The starting design is an antibody Fv that sits across a helix and a neighboring loop of 60S ribosomal protein L27 from Nematocida.

Target sequence: MLFDKETVVILSKGKYAGCKGVIVEEIKKGDKFEYVTIVGLAKAPVPVTENMTDRQKKRRESVKCFVKKMNIRHLMSTKYKMENVFDKMQIVDTTDMSEKVCLVKEAEKLFKAAYANNPAHWVFKKQVV

Starting design: VH: QVQLQESGPGLVKPSQTLSLTCTVSAYSISRLRQDNWIRQHPGKGLEWIGYINYNGKTNYNPSLKSRVTISRDTSKNQFSLKLSSVTAADTAVYYCARFYLLRDGDSWGQGTTLTVSS VL: DIQMTQSPSSLSASVGDRVTITCRASQNILFYLAWYQQKPGKVPKPLIYSAKDLQSGVPSRFSGSGSGTDFTLTISSLQPEDVATYFCHQQYGNAYTFGAGTKLELK

The two are predicted to dock like this:
């Protein structure tokens, strides 16, 4: 399916339009609206060189994420998958702000680890028109 | 922050079913993560038995899975271990533990000794 | 099953020494590795989660490193209260596994 779990998508609407993300929770059967949950990259990591200072390396390798429930009409699916990265992440719908902050921090840890393991993954590449 | 306490019998006869309960207490309620059972045979290392996840899914040690059931009662903040057809080889200290994997806050119970003896 | 090979099985060191304990996983476990400290007759105490992250209340002389298959627990300056058995624990697979443990003693 186009919006399966682990599919890489591009957001077409909202604050994070143009950002890439990964579907971590599929559309539930029987829901009126076709919503998915996305872990997205607001800031993707950038390659470093050995000549950079520790401070420069830290800034370039930093990751900023978001976690959002979105209607699939605002998403573009891609052929790319990011498998086995978010399966330990507890995607629990919550209004508790402290739990939402924890989810974002977990997502950042997972994306940072995925980058270290495969920095060439398409999700980390800049979009070029 | 999270406190865990095991309860159950100290002595069980061979071929019976061991039943242990872990009671989870906290002043600040948080989402369940993974609630685990671990055992330690006398003078030996740690052996993972299994867990129950936040969504009720279980995973078990393959060497034990035919005899193990882990369940939960969310209304009582409890999760339980049943180990059937016990033998002397099941004599150990049994721990419950909550692991968060991706965040701080892992916690272990005090442990409870189980002896399997005729 | 993912096997965890922990080394050394025992070691002796002096107060102030830098101590290094290693674990190797039989497959890539990313960063899903925890370290626990167990003193005789006591419950295991969490030290490290996610390979590198220190649990609250753990002294800063403890640190973890590694990813993938090779992992290290380091005590930068050994203290007498650090005498214990140390276990690594992989939390990636369908079945979690502990290393066999490393018994740390004072010289």
């Amino acid at each position: 399916m186009l919006f399966d779990k682990e599919t890489v998508v591009i957001l077409s609407k909202g604050k994070y339009a143009g950002c890439k993300g990964v579907i971590v929770e599929e559309i539930k059967k029987g829901d009126k609206f076709e919503y998915v949950t996305i872990v997205g990259l607001a800031k993707a990591p950038v390659p470093v060189t050995e000549n950079m200072t520790d401070r420069q390396k830290k800034r370039r390798e930093s990751v900023k994420c978001f976690v959002k429930k979105m209607n699939i009409r605002h998403l573009m699916s891609t052929k790319y998958k990011m498998e086995n990265v978010f399966d330990k992440m507890q995607i629990v719908d919550t209004t508790d702000m402290s739990e939402k902050v924890c989810l974002v921090k977990e997502a950042e840890k997972l994306f940072k680890a995925a980058y270290a393991n495969n920095p060439a993954h398409w999700v980390f590449k800049k979009q070029v028109v | 922050q999270v406190q865990l306490q095991e309860s159950g019998p100290g002595l069980v006869k061979p071929s019976q079913t061991l039943s242990l309960t872990c009671t989870v207490s906290a002043y600040s309620i948080s989402r369940l993560r993974q609630d685990n059972w671990i055992r330690q045979h006398p003078g030996k290392g740690l052996e993972w038995i299994g867990y129950i996840n936040y969504n009720g899914k279980t995973n078990y040690n393959p060497s034990l899975k035919s005899r193990v059931t882990i369940s939960r009662d969310t209304s009582k903040n409890q999760f339980s271990l049943k180990l059937s057809s016990v033998t002397a080889a099941d004599t150990a200290v049994y721990y419950c533990a909550r692991f968060y994997l991706l965040r701080d806050g892992d916690s272990w119970g005090q442990g409870t000794t189980l002896t399997v003896s005729s | 099953d993912i096997q965890m090979t922990q080394s050394p099985s025992s070691l002796s060191a002096s107060v102030g020494d830098r101590v290094t304990i290693t674990c190797r996983a039989s497959q890539n476990i990313l960063f899903y590795l925890a370290w626990y400290q167990q003193k005789p007759g006591k419950v295991p105490k969490p030290l490290i989660y996610s390979a590198k992250d220190l649990q609250s209340g753990v002294p800063s002389r403890f640190s973890g490193s590694g990813s993938g298959t090779d992992f290290t627990l380091t005590i930068s300056s050994l203290q007498p209260e650090d005498v214990a058995t140390y276990f690594c624990h992989q939390q990636y697979g369908n079945a979690y596994t502990f290393g066999a443990g490393t018994k740390l003693e004072l010289k």

All structures and binding outcomes here are computed, not measured. Numbering runs sequentially along each chain, with no antibody scheme. Binder residues are marked heavy or light, and the rest belong to the target.

At the loop, heavy R31 and heavy Y54 rest against V92, while the light chain meets K88. Along the helix, heavy R103 forms a salt bridge with E99, heavy L102 lies against E106 and L110, and light F31, light S50 and light D53 gather around K109.

The first candidate, heavy L101K in CDR-H3, is predicted to improve binding and becomes the running best. Leucine only grazes K88, whereas lysine donates a hydrogen bond to its backbone. The pose also shifts: heavy R31 bonds to E99, heavy L32 meets C102 and light Y32 bonds to E106, while heavy L102 lets go of K109 and L110. The gain may reflect this whole rearrangement.

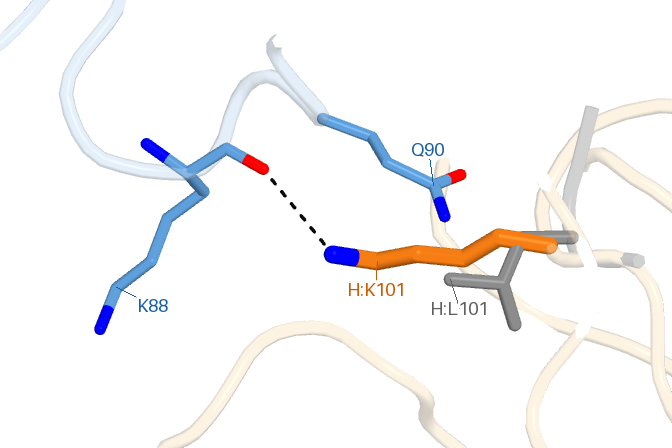
Heavy L101K near K88 and Q90, with the old binder laid onto the new pose, the old side chain gray, the new one orange and target residues blue. These views use one predicted model apiece and draw its polar contacts as dashes; the text counts only contacts that most of the models share.

Light Y32D in CDR-L1 is predicted to impair binding severely. The tyrosine touches K88, E106 and L110 and hydrogen-bonds to E106. Aspartate gives all this up and places a negative charge near E106, where it is probably repelled.

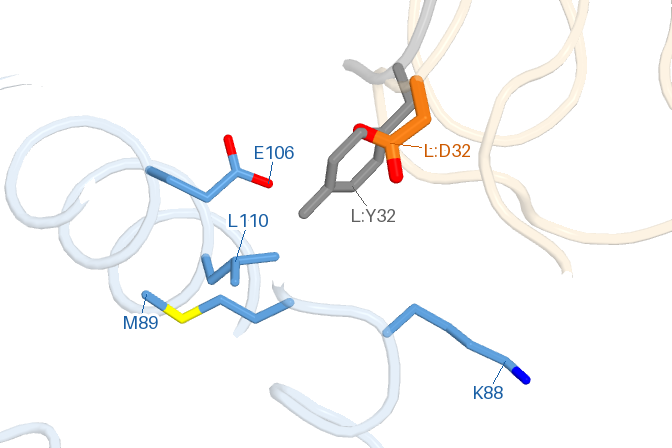
Light Y32D with K88, M89, E106 and L110.

Pairing heavy L32V in CDR-H1 with light F31Q in CDR-L1 impairs predicted binding. The shorter valine keeps Q90 and V92 but no longer reaches E99 or C102. Glutamine bonds to the K109 backbone but loses the ring's contacts with E106 and L110. Either loss of nonpolar surface could be responsible.

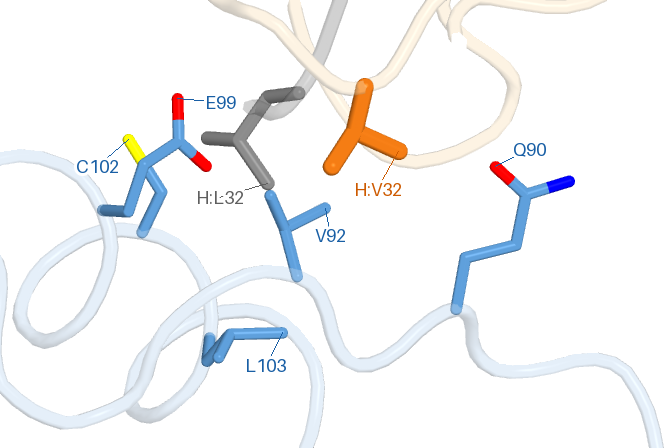
Heavy L32V among Q90, V92, E99, C102 and L103.

With heavy R31K in CDR-H1, binding is predicted to be greatly impaired. Arginine lies against V92 and bonds to the D93 backbone, while its own backbone bonds to E99. Lysine holds no steady contact, and neighboring contacts change too, with heavy L32 leaving C102. Keeping the charge is apparently not enough in this setting.

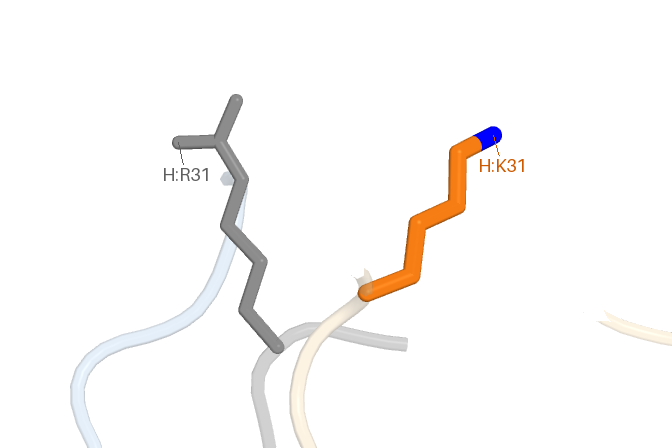
Heavy R31K, with the old binder laid onto the new pose and no target residue close enough to draw.

Light Y92M in CDR-L3 leaves predicted binding about the same. Both side chains rest against K88, suggesting that this contact does not need a ring. The running best still carries only heavy L101K.

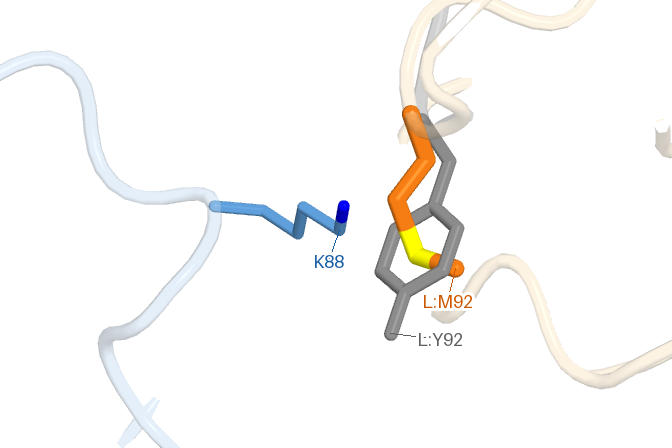
Light Y92M beside K88.

Heavy I29T in CDR-H1 is predicted to improve binding and is carried forward. Isoleucine just brushes E99, and the smaller, polar threonine has no lasting target contact, so local contacts do not explain the gain. Elsewhere, heavy R103 regains its salt bridge with E99, which may be an indirect effect.

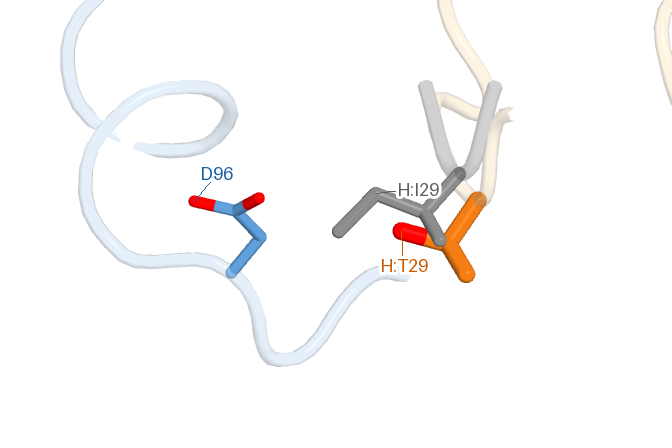
Heavy I29T near D96.

The next candidate, heavy L32H, sharply impairs predicted binding. Histidine stays against E99 and C102 and even adds a hydrogen bond to E99, but it loses V92. A polar bond seems a poor trade for leucine's hydrophobic fit between loop and helix.

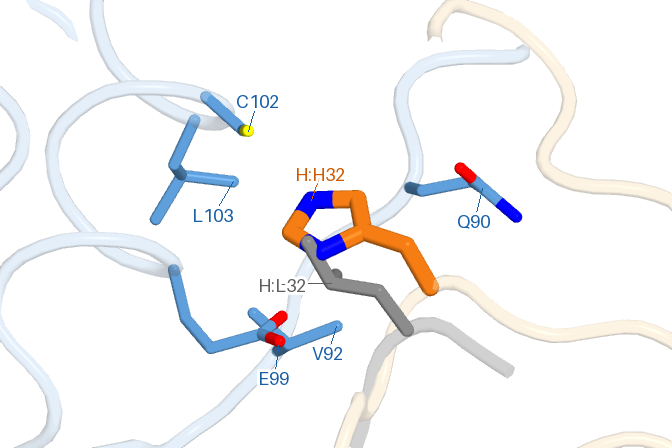
Heavy L32H with Q90, V92, E99, C102 and L103.

Together, heavy L32I and light N94W in CDR-L3 are predicted to impair binding. Isoleucine retains leucine's partners and adds L103, while tryptophan replaces a hydrogen bond to K88 with simple packing. Heavy K101 also loses its bond to the K88 backbone. The cost could lie in those bonds or in isoleucine's different branching; the pair cannot tell us which.

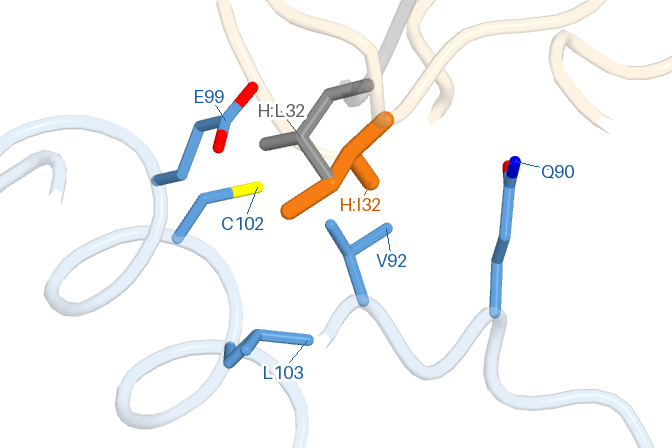
Heavy L32I among Q90, V92, E99, C102 and L103.

Predicted binding hardly moves with heavy R103N in CDR-H3, and the running best stays as it is. Asparagine keeps the C102 contact but loses the E99 salt bridge, while the backbone of heavy K101 gains a bond to Q90. The bridge may be dispensable, or the new bond may offset its loss.

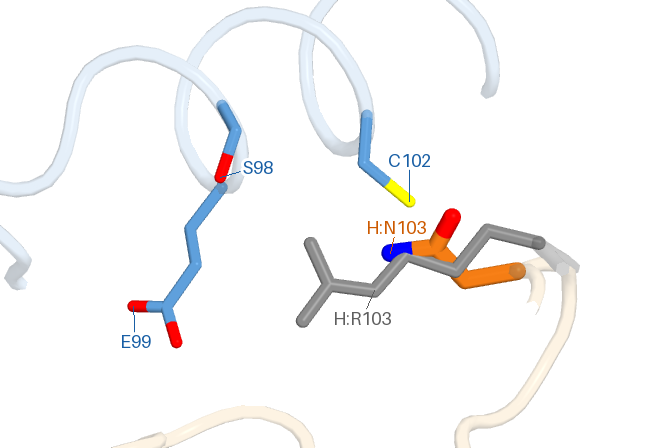
Heavy R103N near S98, E99 and C102.

Combining heavy R31N with light S50Q in CDR-L2 also makes little predicted difference, and neither is kept. Asparagine loses T94 but preserves the contacts with V92, D93 and E99, and glutamine bonds to K109 as serine does. At least in this pair, heavy position 31 holds its place without a positive charge.

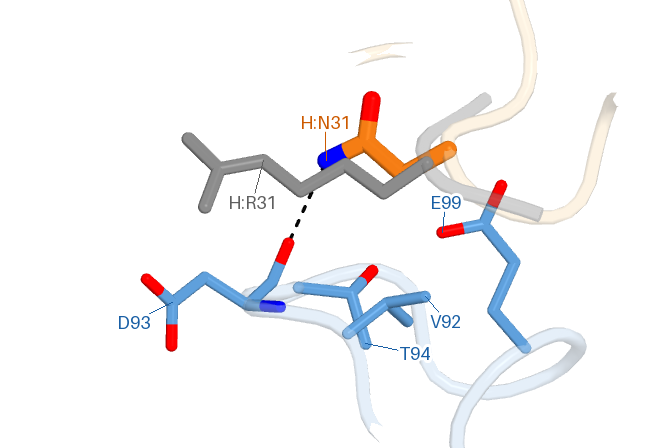
Heavy R31N with V92, D93, T94 and E99.

Heavy L32E is predicted to impair binding greatly. Leucine's packing against V92, E99 and C102 dwindles to a faint touch on C102. A carboxylate is costly to strip of water, and nearby E99 probably makes it still less welcome.

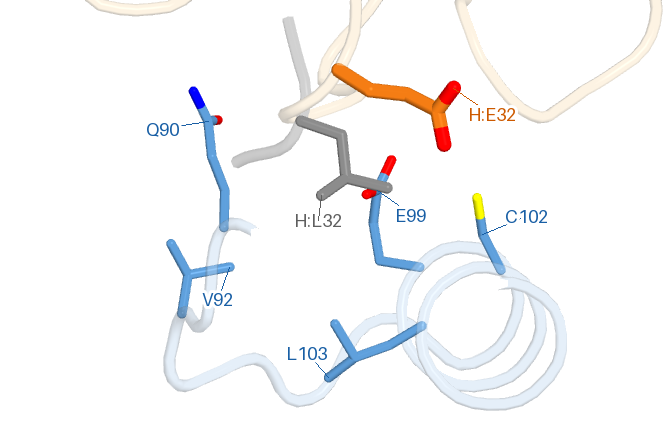
Heavy L32E among Q90, V92, E99, C102 and L103.

The opposite charge, heavy L32K, also severely impairs predicted binding. Lysine finds a salt bridge with E106 but abandons V92, E99 and C102. The ion pair apparently cannot repay the lost packing.

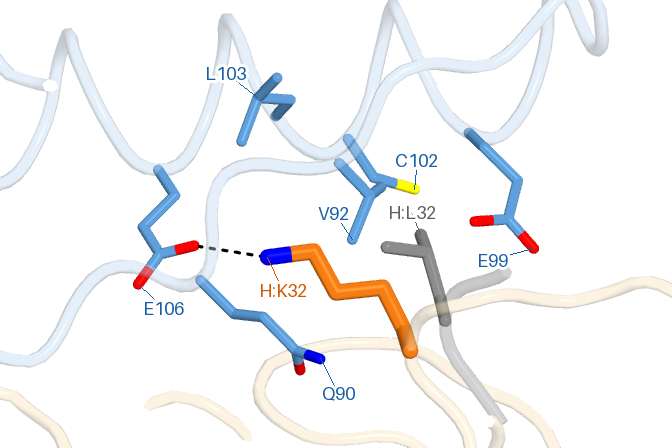
Heavy L32K with Q90, V92, E99, C102, L103 and E106.

Heavy R31K together with heavy L102M in CDR-H3 is predicted to improve binding, and both join the running best. This time lysine keeps arginine's contacts with V92, D93 and E99, losing only T94. The longer, flexible methionine lies against K105 as well as E106, and the backbone of heavy L32 gains a bond to Q90, although the heavy R103 salt bridge goes. Lysine's earlier setback came without methionine and before heavy I29T, so context seems to matter, and neither mutation can take the credit alone.

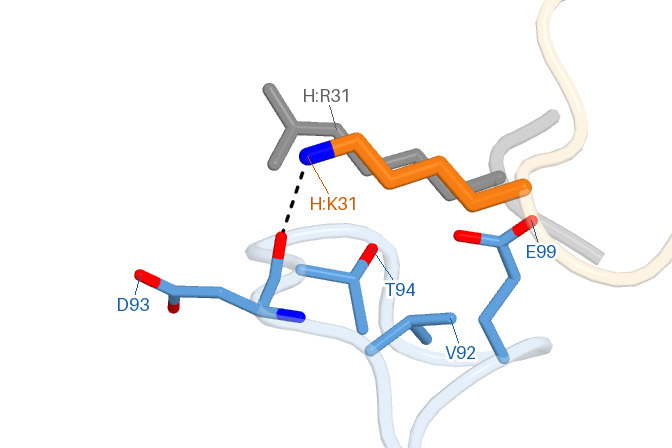
Heavy R31K with V92, D93, T94 and E99.

A candidate carrying heavy L32N and light S50D is predicted to impair binding. Aspartate trades serine's hydrogen bonds to K109 for salt bridges with K105 and K109, but asparagine only skims the patch that leucine covers. The lost packing plausibly outweighs the new charge pairing, though the effects are not separated.

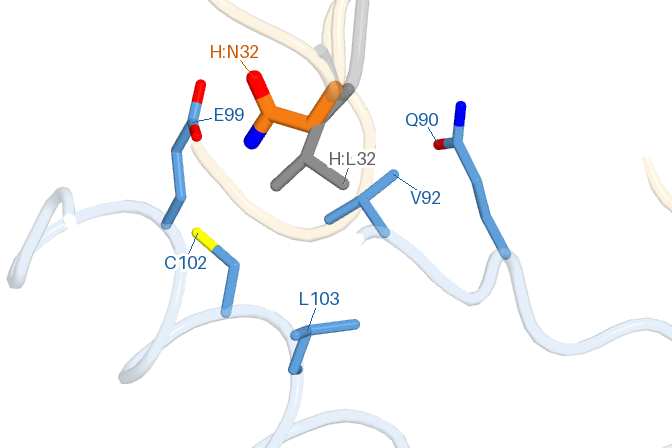
Heavy L32N among Q90, V92, E99, C102 and L103.

The best design overall carries heavy I29T, heavy R31K, heavy L101K and heavy L102M. It is predicted to bind far better than the start, with a confidently modelled interface.

Final design: VH: QVQLQESGPGLVKPSQTLSLTCTVSAYSTSKLRQDNWIRQHPGKGLEWIGYINYNGKTNYNPSLKSRVTISRDTSKNQFSLKLSSVTAADTAVYYCARFYKMRDGDSWGQGTTLTVSS VL: DIQMTQSPSSLSASVGDRVTITCRASQNILFYLAWYQQKPGKVPKPLIYSAKDLQSGVPSRFSGSGSGTDFTLTISSLQPEDVATYFCHQQYGNAYTFGAGTKLELK

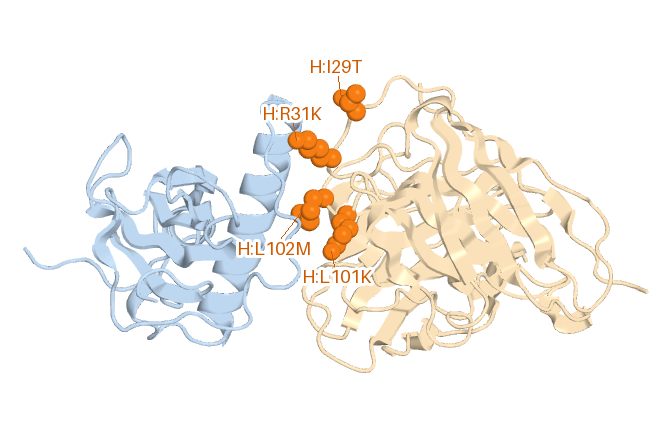
The final complex, with the target pale blue, the binder pale orange and side chains that differ from the start as orange spheres.

For this target, the predictions favor leucine at heavy position 32, spanning V92 on the loop and E99 and C102 on the helix. They also favor lysine at heavy 101 to bond with the K88 backbone, and threonine over isoleucine at heavy 29. Heavy 31 appears to need a polar side chain that can rest on V92 and bond to the D93 backbone, with lysine succeeding only alongside heavy T29 and heavy M102.

The favored interface keeps the aromatic light F31 and light Y32 over E106 and L110, with light S50 and light D53 as polar partners for K109. Light 92 and heavy 103 each tolerate the substitution tried. The clearest things to avoid are an acid at light 32, next to E106, and a charged residue or histidine at heavy 32, even when it offers a new salt bridge or hydrogen bond.